User: An arginine on a strand of the regulatory protein Spx, from Mycoplasmatota, lies against a loop of this nanobody design. How do swaps in the nanobody change its fit to that strand and the surface around it?

The target is: MTNNQNSQTNNIVLFITASCIGCTRVRRFFREYNIQHKEINFYKTAIEEKYFNDILSLTENGVFDIISTRSKYLQNNKVNIDELTISQLITLVNEHPSILKRPIILQYDKSGIPKRLMVGYNSTDIRVFLREVADVKAYYLDEYWFDNESSPSSRKEDE

The starting binder is: EVQLVESGGGVVQPGGSLRLSCAASGFTSSLYSEQWYRQAAGIERELIAYILKSGNTYYADSVKGRFTISRDNSENTMYLQMNSLRAEDTGLYYCVKNFRLEGSPFGYESVWGQGTLVTVSS

The two are predicted to dock like this:
């Protein structure tokens, strides 16, 4: 066994806060299963434009998938977030992080292309992160084996 | 398997217009979102426009008001209308289409085109 777990370093980025139950559950799951990841507390560290763009690119309904319009800031201020540029959205989120949904899980493939986005914690759906992105198609067939063994003898591990 | 082919690049004078096309072959109904990127020589590629499944569009500050992304679902083709072109718009333009992975509610596969060159010079 190598110290390199199939080059998963920096493939997953967690956007979290300290006082978030869902965030704690994601962190616990990733540590329990030894899933390498980078954590960004977006109350302490501004979200870089590249990450924000990558998150947006994987949303189905745009900004409304990641911004809570029910937040106190947005209810007290008549901000039309549909009219903002990407740069203005990033500035708004970084100035008022309370409007950002959490946790946000962003996964890249080996080439650095964004491949998976999950917003919120779900104990069943989180298991999609137990495999490399390249093997996601086989995930639901091998879910039991992946959960109960360190790594299946897949094509990349098998070779 | 989906393959993407960009077309419509070329040489144009400042202030001119070009329309880029991105045609997909082998597509499925799992198409989810589409983007345009550009890359000038020696610089990281820049995401300049999205069009999402909902039809919502987003633009980088550098192109908003000048570029328009659109989609023709009947032809499975995405477009980028580029108006008021400037020298700094010179670069390789890539289309990207994201597809939902079969059997995964949260996984996507991105397919990139080969790029089409846009040169803005007098």

Expert: Every structure here is modelled, and every effect on binding is a computed judgment of the interface, not a measurement. Numbering runs sequentially along each chain, without an antibody scheme.

The binder's CDR3 lies against that arginine, target R116, and its neighbours K115 and M118. CDR1 meets the target from S57 to E60, where a helix runs into a loop, and CDR2 reaches across to target I86. The starting design is the current lead until a variant improves on it.

User: What does Y108R do in CDR3?

Expert: Predicted affinity is about the same, so the swap is not kept. The tyrosine rests against target L58 and K115 and shares a backbone hydrogen bond with K115. In a shifted pose, arginine loses K115 but still lies on L58 and bonds to its backbone, while binder Q35 settles against target S57. Its long side chain may partly stand in for the ring.

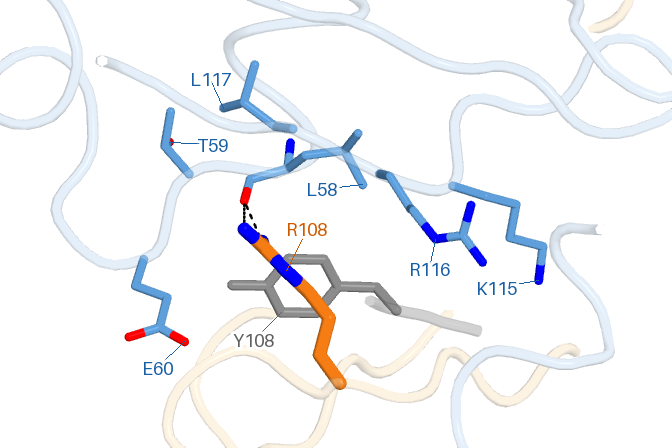
Y108R is shown with the old side chain in gray, the new one in orange, and target residues including L58, K115 and R116 in blue. The close-ups each come from a single predicted structure, whose polar contacts are dashed; the text follows the consensus of the predictions, so the two can differ.

User: And F106D, in the same loop?

Expert: Predicted affinity is far lower, and F106 stays. Its ring lies across target R116, M118 and D125, whereas the aspartate variant cannot be placed reliably. The likely cost is the loss of a broad nonpolar surface, perhaps with repulsion from D125.

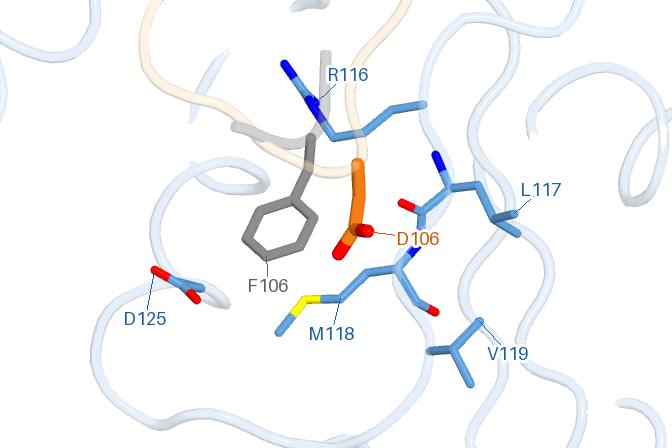
F106D is laid onto the earlier pose beside target R116, M118 and D125.

User: What about Y58W in CDR2?

Expert: This variant has lower predicted affinity and is set aside. The tyrosine fits against target G62, I86 and L89 and hydrogen-bonds to the V63 backbone. Tryptophan yields no dependable pose, so it is only an inference that its larger ring is hard to accommodate.

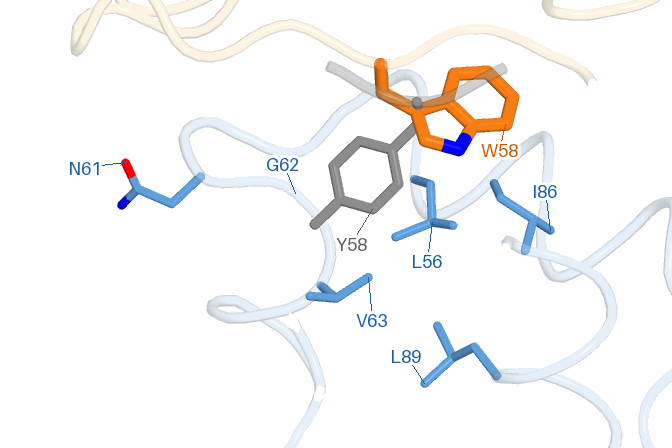
Y58W is shown with target G62, V63, I86 and L89.

User: How does K53H, also in CDR2, compare?

Expert: It lowers predicted affinity, so lysine remains. K53 only grazes target E60, and the histidine variant's placement is uncertain. A positive charge near that glutamate may help even without close contact, and histidine is shorter and mostly neutral.

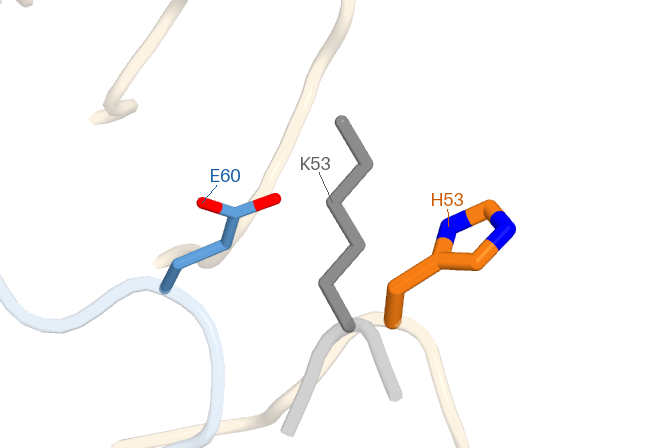
K53H is shown beside target E60.

User: What happens with G107W in CDR3?

Expert: Predicted affinity is essentially unchanged, and the current lead stands. Glycine hardly reaches target K115 and R116, while tryptophan spreads over R116, V128, F129, V136 and Y140. The binder also moves, and its Y58 loses contact with target G62, V63 and I86. The gain at one loop may be cancelled by the loss at another.

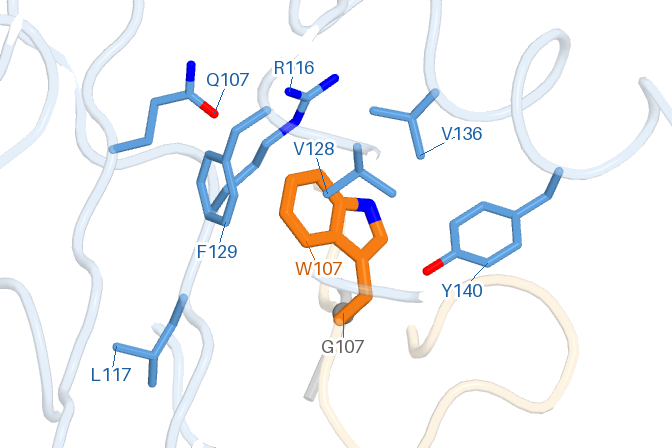
G107W is shown near target R116, V128, F129, V136 and Y140, with the old binder laid onto the new pose.

User: Suppose S33N in CDR1 comes together with L52K in CDR2?

Expert: The pair gives lower predicted affinity, and neither swap is retained. In the current lead, S33 hydrogen-bonds to the backbone of target S57, and L52 leans on target N61. The variant has no trustworthy pose, and either swap, or both, could be responsible.

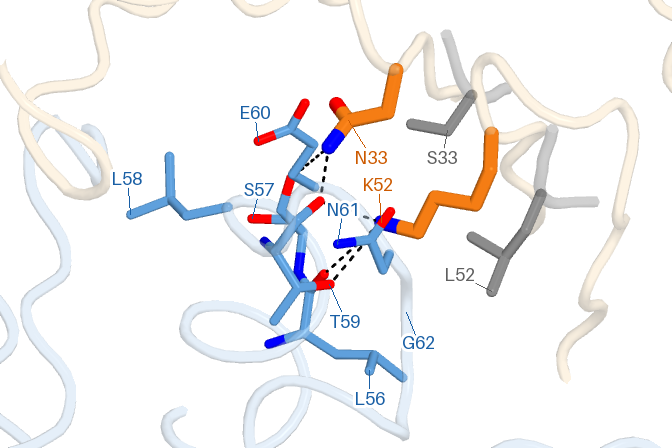
S33N and L52K are shown along the target stretch from L56 to G62.

User: What does Q35E do in CDR1?

Expert: Predicted affinity falls sharply, so glutamine stays. Q35 only brushes target S57, and the glutamate variant has no well-defined placement. So light a contact does not explain the loss, though a charge may be costly in a partly enclosed position.

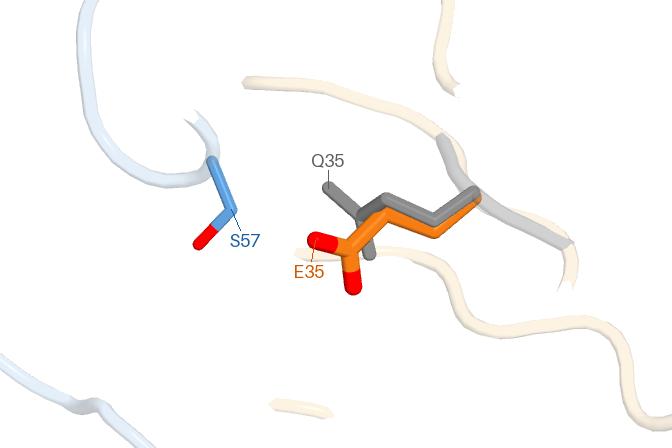
Q35E is laid onto the earlier pose next to target S57.

User: Back in CDR3, what about G107D?

Expert: Predicted affinity is higher, and this variant becomes the current lead. Where glycine offers almost no contact, aspartate sits against target R116 and forms a salt bridge with it. Binder F106 gains a backbone-to-backbone hydrogen bond with target L117, and binder Y108 bonds to the backbone of target L58, although binder Y58 loses its bond to target V63. The charge pair plausibly holds CDR3 along the strand.

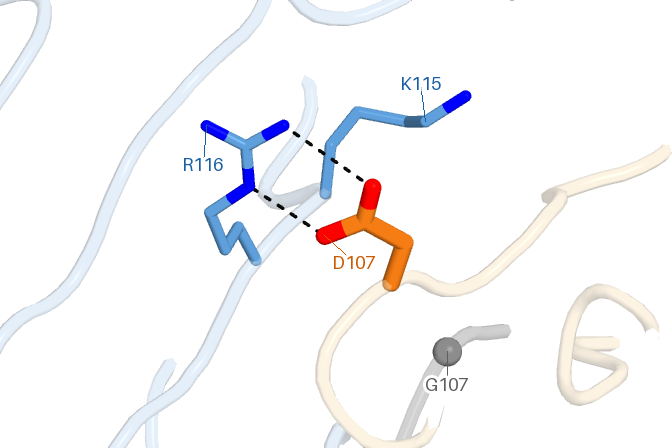
G107D is shown with target K115 and R116, with the old binder laid onto the new pose.

User: With D107 in place, how does Y108E fare?

Expert: Its predicted affinity is far lower, and it is dropped. The tyrosine covers target L58 and makes hydrogen bonds to the backbones of L58 and K115. With glutamate, no convincing complex emerges. Since arginine is tolerated here in the starting design, losing the ring is probably not the whole cause. A shorter, acidic side chain may cover the leucine poorly.

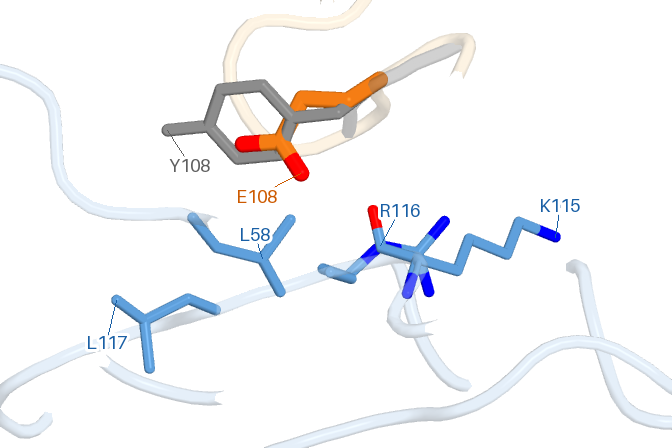
Y108E is shown with target L58, K115, R116 and L117.

User: And its neighbour, E109A?

Expert: There is little change in predicted affinity, so E109 remains. The glutamate skims target K115. After a shift in pose, alanine meets target V136 and binder F106 reaches target V128, but these nonpolar contacts bring no evident net benefit.

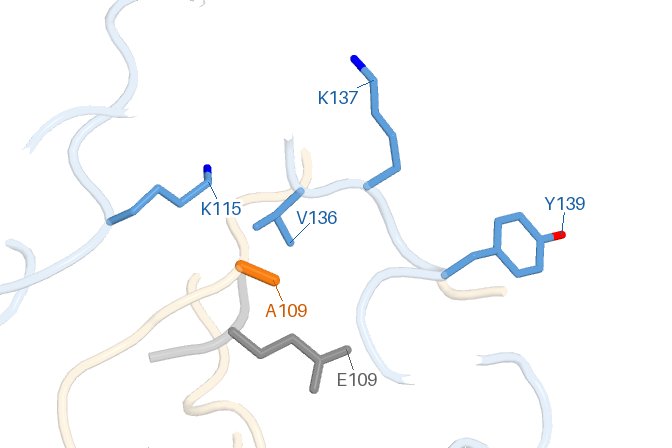
E109A is shown with target K115, V136, K137 and Y139.

User: What does Y59F do in CDR2?

Expert: Predicted affinity stays about level, and the swap is not carried forward. The tyrosine has only a glancing contact with target I86. The phenylalanine variant shifts, pairing the backbone at this position with that of I86 and adding a salt bridge from binder E109 to target K115. The contacts do not explain why these additions bring no gain.

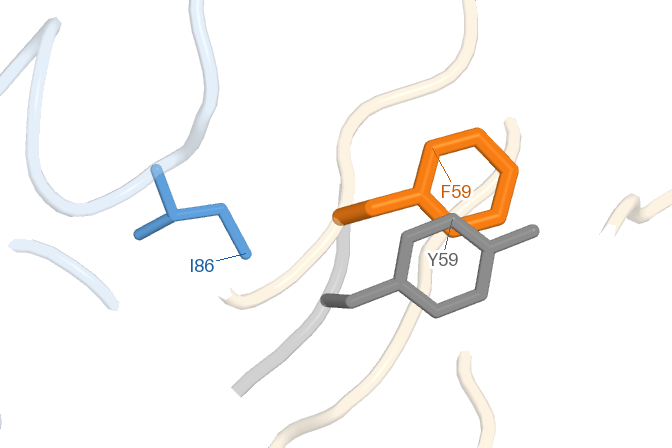
Y59F is shown beside target I86.

User: What if Y32G in CDR1 is combined with Y58S in CDR2?

Expert: Predicted affinity is again similar, and the current lead keeps both tyrosines. Glycine gives up the contacts of Y32 with target T59 and E60, and serine scarcely reaches target I86, on which Y58 rests. As the pose adjusts, binder Q35 meets target S57 and binder D61 loses its hydrogen bond to target S87. Neither ring seems essential in this setting, though the swaps are only seen together.

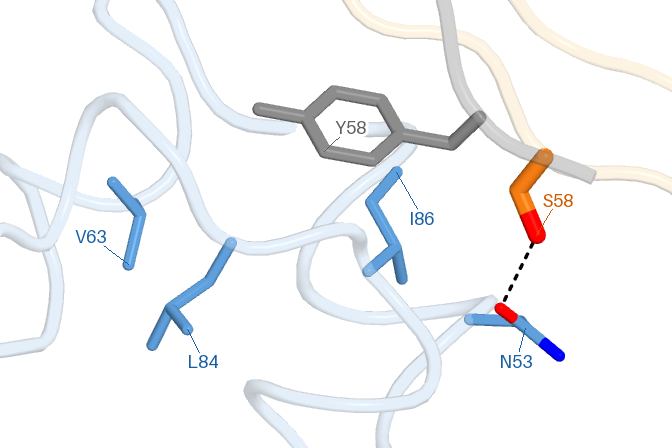
Y58S is shown with target N53, V63, L84 and I86.

User: How about Y108F in CDR3?

Expert: It raises predicted affinity and joins G107D in the current lead. Phenylalanine keeps the packing against target L58 and the backbone bond with target K115, losing the hydrogen bond to the L58 backbone. With arginine roughly neutral and glutamate far worse, the position appears to favor nonpolar surface over the leucine. The tyrosine hydroxyl may cost more to remove from water than its bond repays.

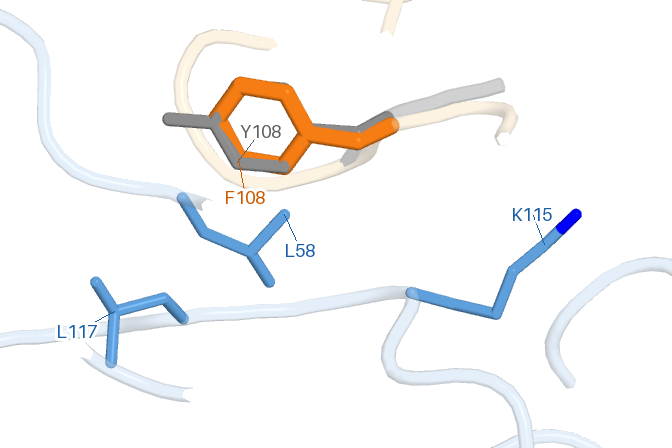
Y108F is shown with target L58, K115 and L117.

User: What comes of N56D in CDR2?

Expert: Higher predicted affinity, so the current lead takes this swap too. Asparagine lightly touches target D82, and aspartate is just as marginal against target N61. The pose moves, however. Binder Y37 meets target I113, and binder Y50 packs against and hydrogen-bonds to target N53 while leaving I86. Binder Y58 also leaves target L89. The benefit may come from this resettling, since the aspartate's own contacts do not account for it.

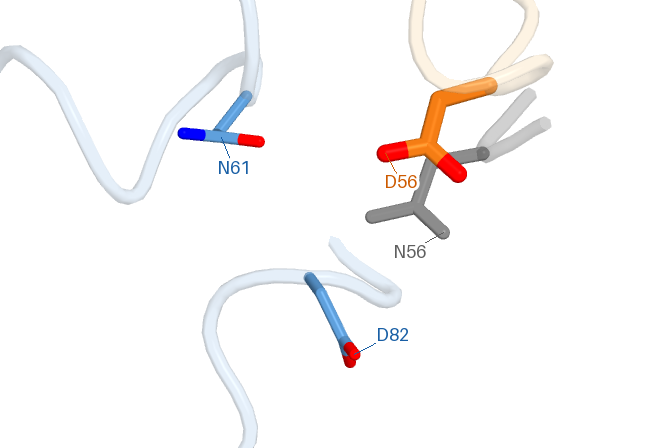
N56D is shown with target N61 and D82.

User: And N98V together with L101E, both in CDR3?

Expert: Predicted affinity is higher for the pair, and both enter the current lead. Valine, like asparagine, only skirts target S57 and L58, and position 101 has no stable target contact before or after. In the shifted pose, binder S33, Y50 and L52 gain packing on target S57, I86 and L56, respectively. Binder Y37 leaves target I113, Y50 leaves target L56, and Y32 loses a hydrogen bond to the backbone of target E60. An indirect effect on loop shape is possible, but neither swap can be credited alone.

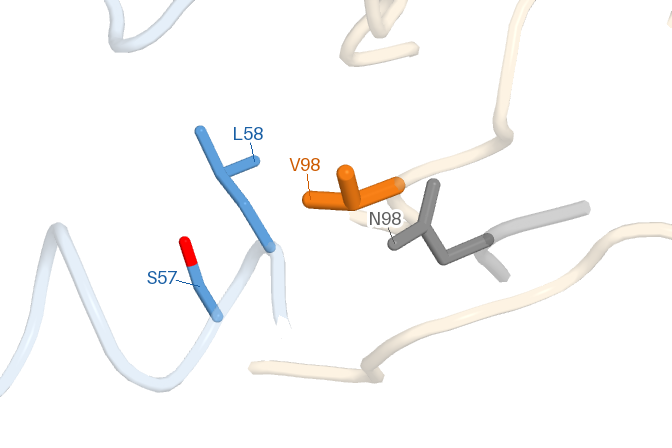
N98V is shown with target S57 and L58.

User: Which design ranks best overall?

Expert: The one carrying N56D, N98V, L101E, G107D and Y108F. Its predicted affinity is far higher than that of the start, and its interface is modelled with confidence.

Its sequence is: EVQLVESGGGVVQPGGSLRLSCAASGFTSSLYSEQWYRQAAGIERELIAYILKSGDTYYADSVKGRFTISRDNSENTMYLQMNSLRAEDTGLYYCVKVFREEGSPFDFESVWGQGTLVTVSS

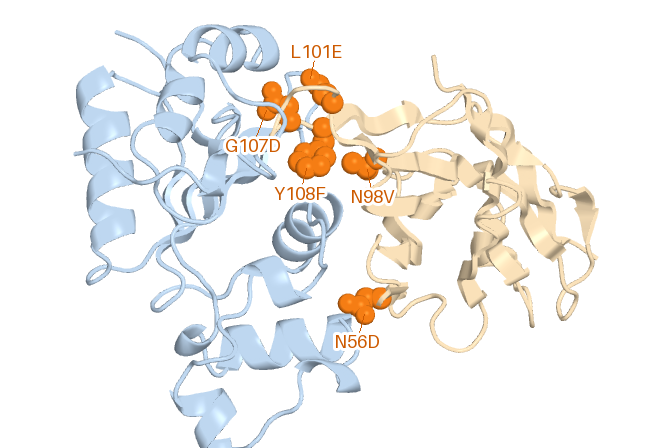
The whole final complex shows the target in pale blue and the binder in pale orange, with side chains that differ from the start as orange spheres.

User: So what does this target want from a binder?

Expert: The predictions favor a CDR3 that pairs its backbone with target K115 and L117 and presents an aromatic, an acid and another aromatic. Binder F106 covers target R116, M118, D125 and Y140, D107 pairs with the charge of target R116, and F108 lays a nonpolar ring on target L58.

Elsewhere, they favor keeping binder K53 near target E60 and a neutral glutamine at 35. Binder S33 holds the backbone of target S57, while Y50, L52 and Y58 gather around target I86. Binder D56 and the pairing of V98 with E101 also help, apparently indirectly.

The predictions disfavor acids at binder positions 35, 106 and 108, histidine at 53, tryptophan at 58, and S33N combined with L52K. Added contact alone, as with tryptophan at 107, need not raise predicted affinity, so each swap is best judged across the whole interface.